The target is a sigma-54 factor interaction domain-containing protein from Bacteria.

Target sequence: SGTGKELVARTIHAQGSRAGGPFMPVNCGAIPSELMESEFFGHKKGSFTGATSDKPGLFQAADGGTLFLDEVAELPLPMQVKLLRAIQEKSVRPVGAQGEVPVDVRILSATHKDLSQLVADGRFRHDLYYR

Starting binder, 74 residues: QNVFFIFDWNDEEGRLRSRLIARAAEIIVDLAEDEGLSEDEIQRLAKQAIEAARKGPRAGRRFIRDLERRKARR

Co-folded model of the target and the binder:
Amino acid sequence: SGTGKELVARTIHAQGSRAGGPFMPVNCGAIPSELMESEFFGHKKGSFTGATSDKPGLFQAADGGTLFLDEVAELPLPMQVKLLRAIQEKSVRPVGAQGEVPVDVRILSATHKDLSQLVADGRFRHDLYYR
Amino acid sequence: QNVFFIFDWNDEEGRLRSRLIARAAEIIVDLAEDEGLSEDEIQRLAKQAIEAARKGPRAGRRFIRDLERRKARR
Repeated sequence: SGTGKELVARTIHAQGSRAGGPFMPVNCGAIPSELMESEFFGHKKGSFTGATSDKPGLFQAADGGTLFLDEVAELPLPMQVKLLRAIQEKSVRPVGAQGEVPVDVRILSATHKDLSQLVADGRFRHDLYYR
Repeated sequence: QNVFFIFDWNDEEGRLRSRLIARAAEIIVDLAEDEGLSEDEIQRLAKQAIEAARKGPRAGRRFIRDLERRKARR
């Protein structure tokens, strides 16, 4: 879009070493929670009702580039755990898959919410916040 | 208030630079909303913030201070 947050994030991407790679903006508040794991990490055919084919996730689509997570505070806690693991391991496991897929993704994020308050309330993970 | 942060496991910008850029980005977005900045101005300020942070922590902090003063006067 043309929002100031996205435009600043695109500029950071364009000024970095990954400028030639993909820039993948994601609004975390716009993805239904029941589909979020599949959207981020992909899935194997048959992993859930409606999984008619294998699908790569947003991490794989952003490989070699930048994933911009707008409204990152909207991630449910289980997704925050998986995000942290993906950052630490530099790999993802698609839903229904046995193996990890390596990814190399720069992550930028933004939110309108006070993350320190959400950490205090137990709605945002402390370890992710300090990253 | 918007919060930006950069998170590079390959240490492309380094943690200090990432925090300086994220702080500057927050102020730039606030200024854009408050003053109705054009897309060109937003891009220019973001590029300047990155360049300042890459020069060193003093230059990065100075750029942030200048942005904060601009915001306070508007």

Every structure, contact and ranking here comes from computer prediction; nothing has been measured, so each effect on binding is at best a reasonable guess.

What do N2 to S and V3 to I do at the start of the binder? N2, in the leading loop, hydrogen-bonds to the target's H112, while V3, at the edge of the first strand, only brushes T111. The pair scores level with the starting design, which stays the incumbent, the best design so far. S2 keeps the hydrogen bond to H112, and I3 gains a backbone pairing with T111. Both swaps are conservative in polarity, which may be why so little changes.

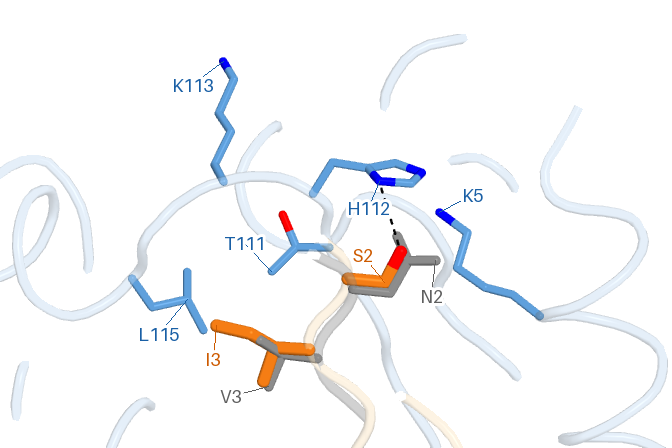
V3 to I and N2 to S, old side chains gray and new ones orange, near the target's K5, T111, H112, K113 and L115 in blue. In every panel, a dashed line is a polar contact in that particular model; some don't hold up in repeat predictions, and the text doesn't count them.

Can a proline replace a tryptophan in the loop after the strand? This trial combines W to P at position 9 with E to D at position 13. W9 lies against the target's I87 and R131; E13 makes only slight contact with R106. The double substitution ranks higher and becomes the new incumbent. P9 now sits against V105 and R106, and its backbone hydrogen-bonds to K90. D13 has no lasting contact. Proline's small, rigid ring may suit this loop, but the two changes are not separated.

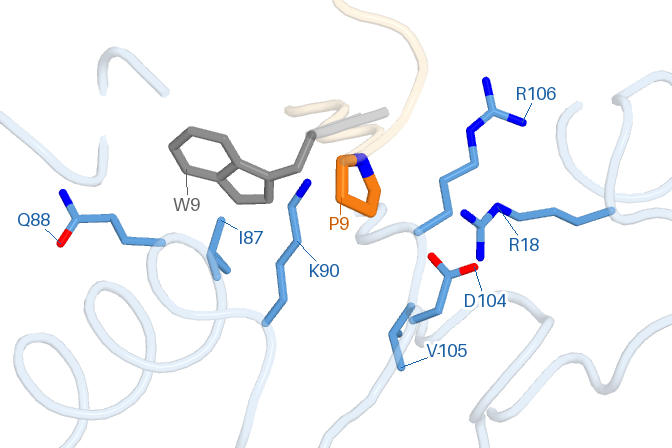
W9 to P beside the target's R18, I87, Q88, K90, D104, V105 and R106.

How much do the first residue and a lysine on the second helix matter? The substitutions are Q to R at position 1 and K to I at position 47. Q1 pairs through its backbone with the target's K113, and K47 rests on Q15. Predicted binding is essentially unchanged, so neither is carried forward. R1 loses the K113 pairing and grazes T111 and H112, whereas I47 touches T11 as well as Q15. Perhaps the gain and the loss offset each other; the pair cannot tell us.

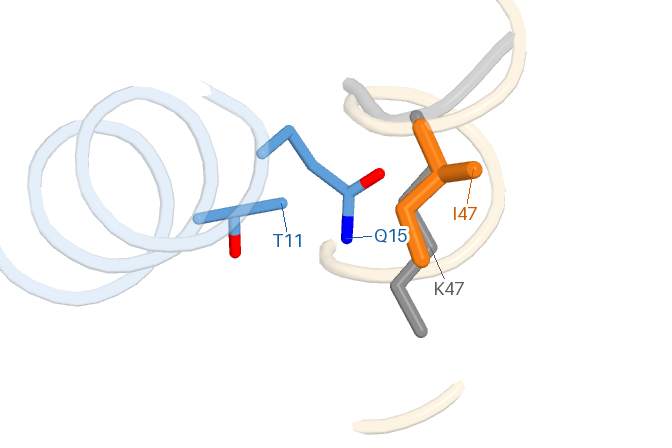
K47 to I next to the target's T11 and Q15.

What if N2 becomes P and F5, in the middle of the strand, becomes L? In the incumbent, N2 has only loose contact with the target's K5, T111 and H112. F5 pairs by backbone with S109 and lies against S109 and L115. Together the substitutions score above the incumbent, and both are kept. P2 settles on H112; L5 keeps the S109 pairing and the L115 contact, adding another backbone hydrogen bond to S109. Nearby, F7 also reaches L128. A smaller nonpolar side chain at position 5 may fit better, though P2 could share the credit.

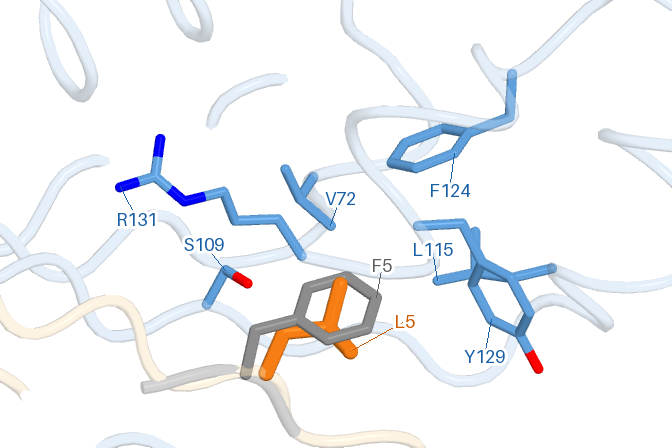
F5 to L near the target's V72, S109, L115, F124, Y129 and R131.

Could the strand carry its aromatic ring at position 5 instead of position 7? Here L5 becomes Y and F7 becomes L. L5 contacts the target's S109 and L115, while F7 touches I87, I107, L128 and R131 and pairs with I107 through its backbone. The pair is predicted to be highly damaging, and the incumbent stands. Y5 picks up Y129, but L7 loses I87 and L128, keeping only I107 and R131. The smaller side chain at position 7 probably fills less of that nonpolar site, although Y5 may also contribute.

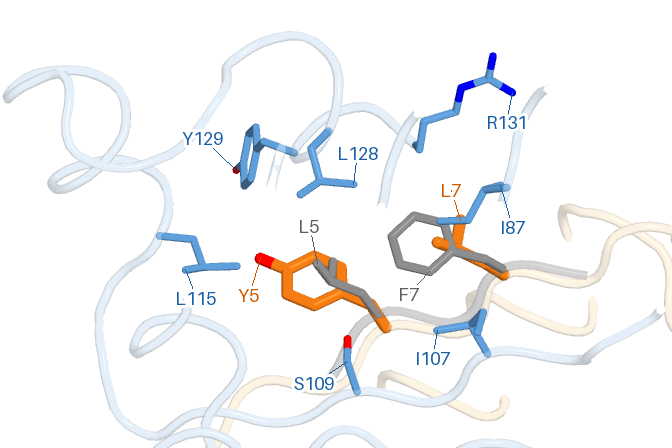
F7 to L and L5 to Y among the target's I87, I107, S109, L115, L128, Y129 and R131.

Does position 5 accept F again, now that the residues around it differ? L5 to F is tried alongside E33 to W on the first helix, where E33 hydrogen-bonds to the target's H112. This version ranks lower and is dropped. F5 retains its backbone pairing with S109 and its contact with L115, but the additional hydrogen bond to S109 disappears. W33 no longer reaches H112 and merely grazes S1. Losing a charged, polar partner for H112 is one plausible cost; the F5 change may be another.

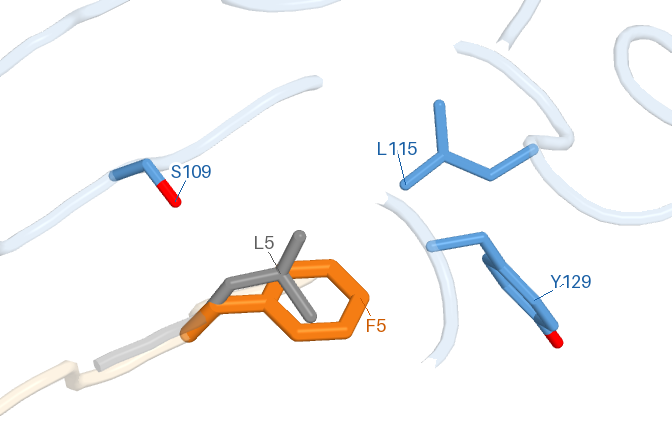
L5 to F beside the target's S109, L115 and Y129.

What happens when two strand phenylalanines change at once, F4 to H and F7 to V? F4 nestles against the target's K5, V8 and A110, and F7 covers I87, I107, L128 and R131. The result scores far below the incumbent, which remains in place. The binder shifts in its predicted pose: position 4 now pairs with T111, as position 3 did before, and V7 meets L108 instead of its former partners. Swapping two large nonpolar rings for a polar one and a small side chain may weaken the strand's hold, but the pair does not say which matters more.

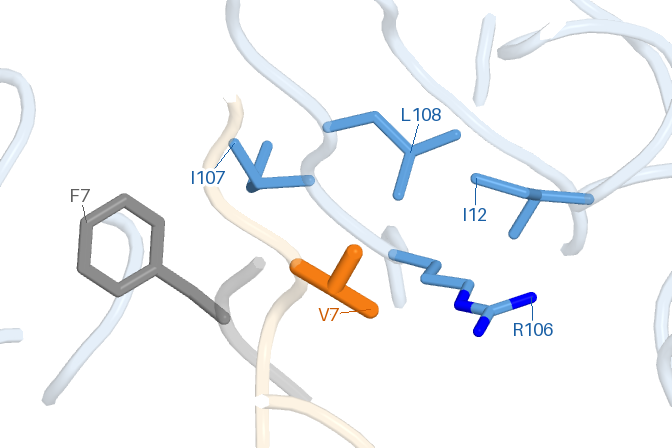
F7 to V, with the old binder laid onto the new pose, near the target's I12, R106, I107 and L108.

Is there room for a bigger ring at position 50, on the second helix? The substitution is I to Y, at a place where I50 touches the target's I12 and Q15. It is predicted to be tolerated, with no real change in rank, so I50 stays. Y50 keeps both contacts and adds G16. Tyrosine's ring can still offer a nonpolar surface here, but the extra contact appears to bring little.

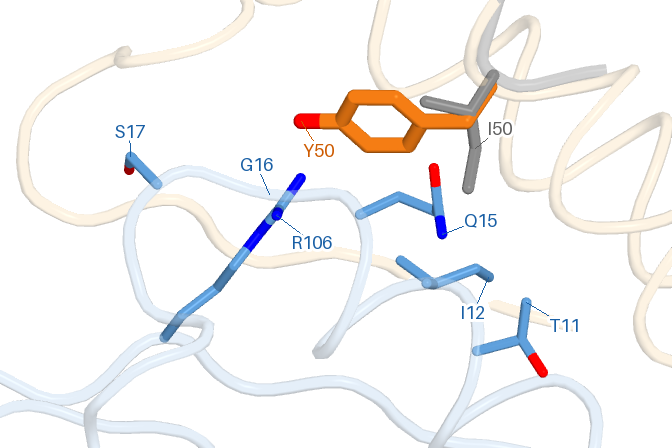
I50 to Y around the target's T11, I12, Q15, G16, S17 and R106.

Can the strand take a charge at position 6? I6, which rests on the target's L108, becomes E, while A25 on the first helix, in light contact with V8 and I12, becomes V. Predicted binding is far weaker, and the incumbent holds. The model no longer settles on a trustworthy placement, so the new contacts cannot be read. A charged side chain facing nonpolar L108 is a likely culprit, though A25 to V was not tested alone.

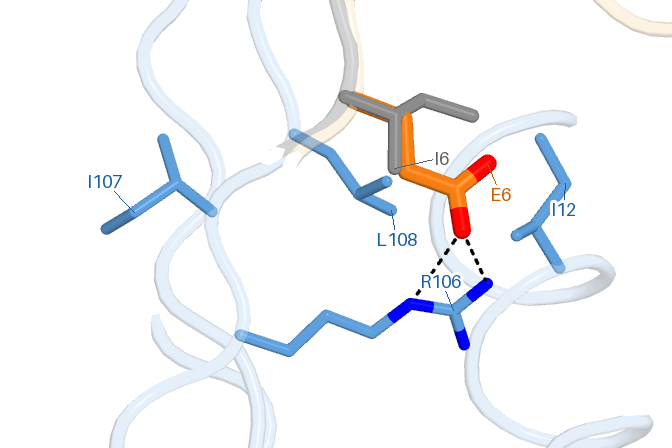
I6 to E with the target's I12, R106, I107 and L108.

What does a negative charge do at position 10? N10 sits in the loop after the strand, barely meeting the target's R18 and K90, and this trial changes it alone, to D. The design ranks higher and becomes the incumbent. D10 forms a salt bridge with R18 and a hydrogen bond to S17, even as the backbone bond from P9 to K90 is lost. Opposite charges offer a simple explanation, and here the gain belongs to a single substitution.

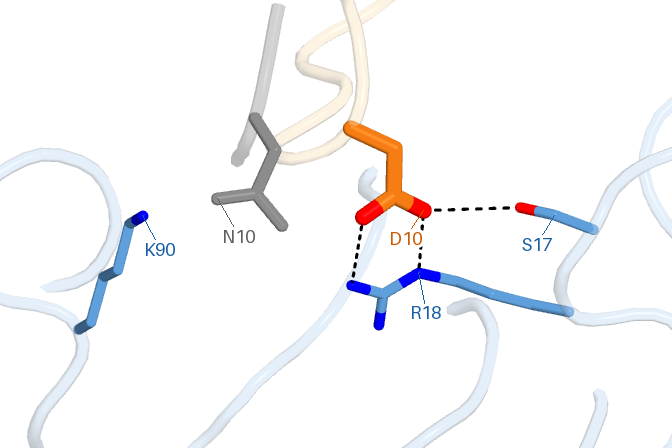
N10 to D facing the target's S17, R18 and K90.

Would a long, positively charged side chain do at position 7? F7, still covering the target's I87, I107, L128 and R131, becomes K. This lone substitution is predicted to be severely damaging, and F7 stays. K7 keeps its backbone pairing and touches I87 and I107, but it misses L128 and brings its charge close to R131. Repulsion between like charges, together with the loss of the nonpolar ring, probably accounts for much of the drop.

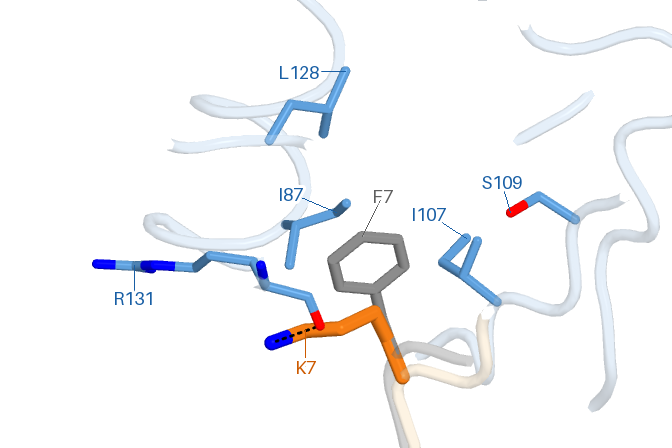
F7 to K near the target's I87, I107, S109, L128 and R131.

Does an acid one carbon longer work at position 8? D8, in the loop just past the strand, makes a salt bridge with the target's R106; the substitution is D to E. The variant falls far below the incumbent and is not kept. E8 still touches R106, but the salt bridge is gone, and neighbors L5 and P9 lose contacts too. The charge is the same, so the extra length seems to be the problem.

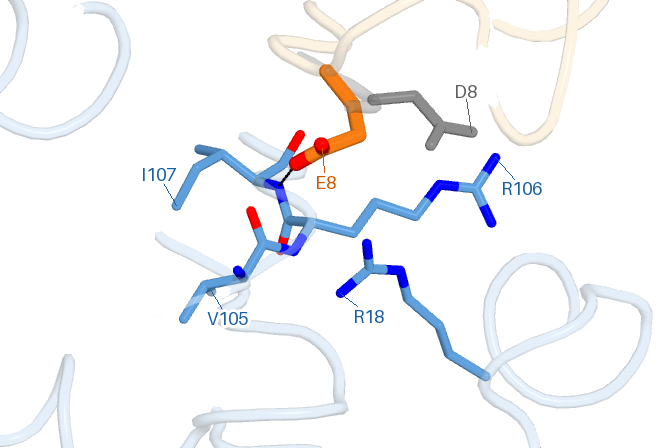
D8 to E beside the target's R18, V105, R106 and I107.

Do F4 to H and F7 to V behave differently now that D10 is in place? The old side chains hold the same target residues as before: K5, V8 and A110 for F4, and I87, I107, L128 and R131 for F7. Again the pair ranks far lower, leaving the incumbent unchanged. The pose shifts as it did earlier, with H4 pairing with T111 and V7 touching I12 and L108. Less nonpolar bulk remains the likely reason, and D10 does not rescue it.

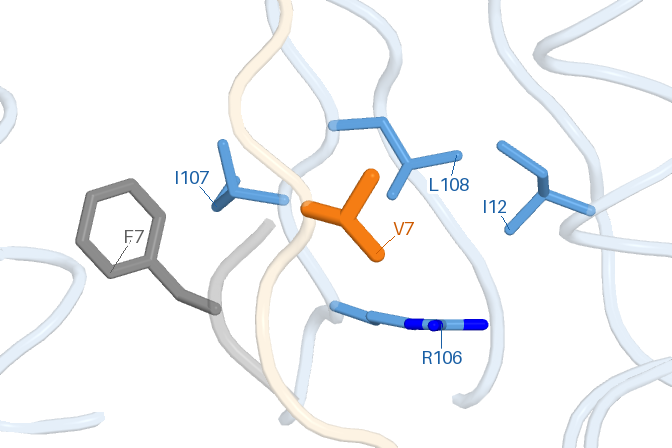
F7 to V in the D10 background, with the old binder laid onto the new pose, by the target's I12, R106, I107 and L108.

What does a negative charge do on the second helix, at position 43? Q43 rests on the target's L7, and it becomes E. The outcome is level with the incumbent, so Q43 is retained. E43 leaves L7 and only skims T11. With no positively charged partner among its contacts, the new charge seems to earn nothing, and the lost contact seems to cost little.

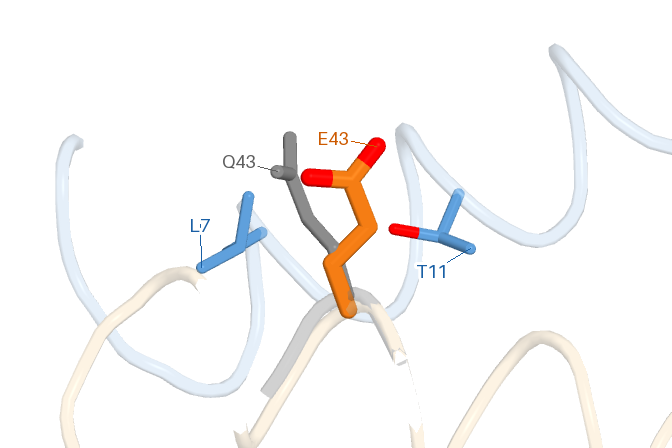
Q43 to E near the target's L7 and T11.

How does F7 to V fare without a change at position 4? F7 has the same four target partners, I87, I107, L128 and R131. Alone, the substitution is predicted to be strongly damaging, and the incumbent survives. V7 keeps the backbone pairing with I107 and touches R131, but I87 and L128 are lost, as are several contacts made by L5 and R15. Valine is probably too small here. Its loss alone is large, though the share due to H4 in the earlier pairs stays unknown.

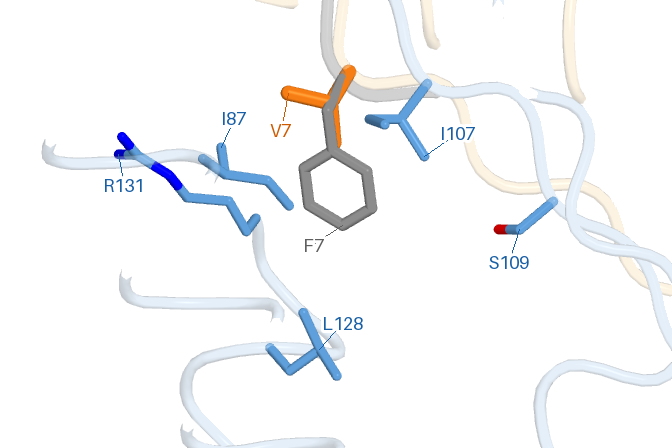
F7 to V as a single change, near the target's I87, I107, S109, L128 and R131.

Can a small polar residue stand in for D8? D8 to S comes with E33 to R on the first helix. D8 holds the target's R106 by a salt bridge, and E33 hydrogen-bonds to H112. The pair scores below the incumbent and is set aside. S8 still hydrogen-bonds to R106 but carries no charge for a salt bridge, while R33 finds no stable partner. Either loss could matter, and the trial does not divide the blame.

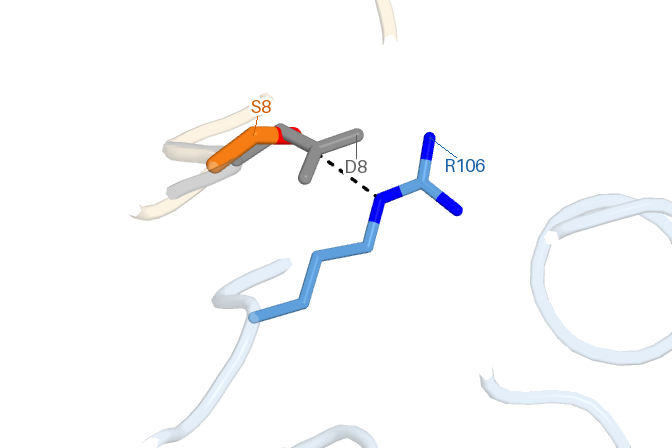
D8 to S facing the target's R106.

Is the arginine at position 54, on the second helix, needed? Its side chain hydrogen-bonds to the backbone of the target's Q15, and the substitution is R to S. Predicted binding stays about the same; the incumbent keeps R54. S54 reaches nothing steadily, and R15 also loses its contact with R131. The shorter side chain explains the missing bond, which the model appears to value little.

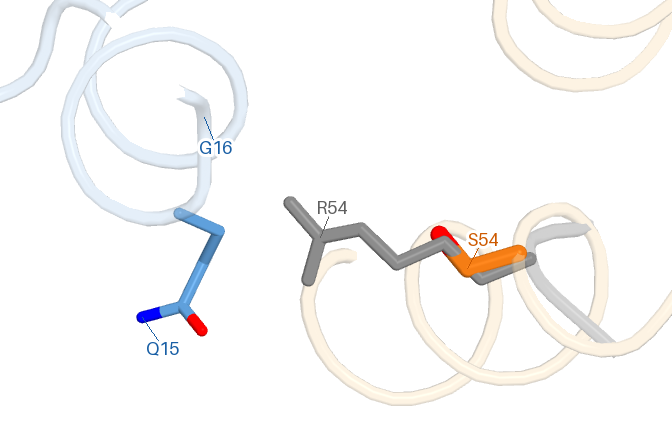
R54 to S near the target's Q15 and G16.

Can position 4 hold a larger ring if position 6 is trimmed? F4 becomes W and I6 becomes V, where F4 touches the target's K5, V8 and A110 and I6 touches L108. The combination ranks far below the incumbent. Yet W4 keeps all its old contacts and adds A9 and F68, and V6 still meets L108. L5 loses Y129 and E33 loses H112, but these contacts do not clearly explain so large a drop.

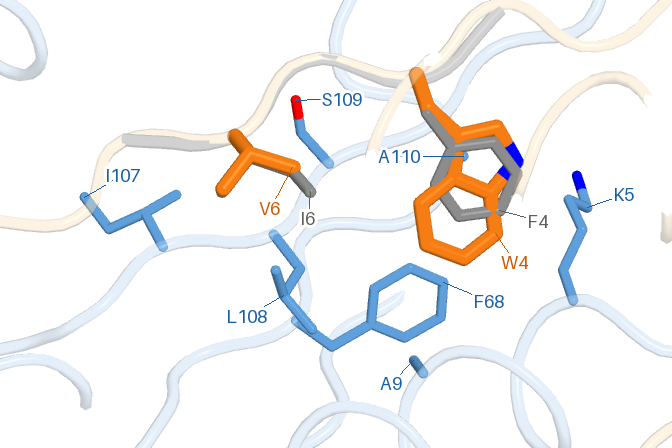
F4 to W and I6 to V among the target's K5, A9, F68, I107, L108, S109 and A110.

The incumbent at this point is the overall best, ranking far above the starting design. It carries N2 to P, F5 to L, W9 to P, N10 to D and E13 to D.

Final binder: QPVFLIFDPDDEDGRLRSRLIARAAEIIVDLAEDEGLSEDEIQRLAKQAIEAARKGPRAGRRFIRDLERRKARR

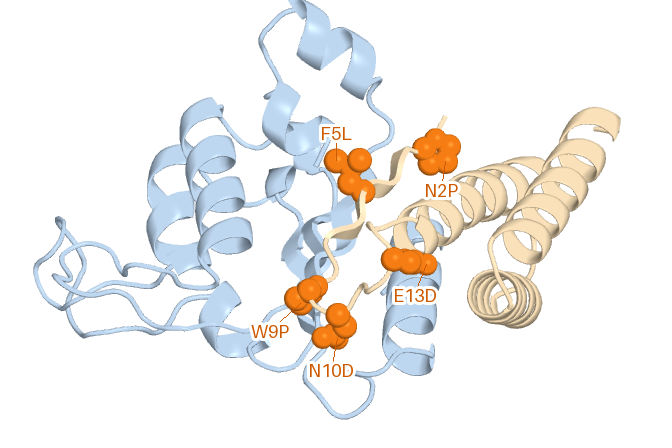
The whole final complex, target pale blue and binder pale orange, with side chains that differ from the start shown as orange spheres.

What does this target want from a binder? The predictions favor a nonpolar strand at positions 3 to 7, pairing by backbone with the target's T111, S109 and I107. Position 7 has the clearest demand: a phenylalanine, since V and K each fail badly alone and L fails in a pair. F at 4, L at 5 and I at 6 are the best choices seen, but their alternatives were tried only in pairs, so those preferences are less certain.

Next to the strand, the predictions favor acids of the right length. D10 suits R18, and D8 suits R106, where E is far worse and S, tested with another change, also loses. P9 looks favorable alongside D13, and E33 looks worth keeping for H112, though neither was isolated. The second helix is more forgiving: single changes at 43, 50 and 54 make little difference. What to avoid, then, is a small or positively charged residue at position 7, a longer acid at position 8 and, more tentatively, a charge at position 6.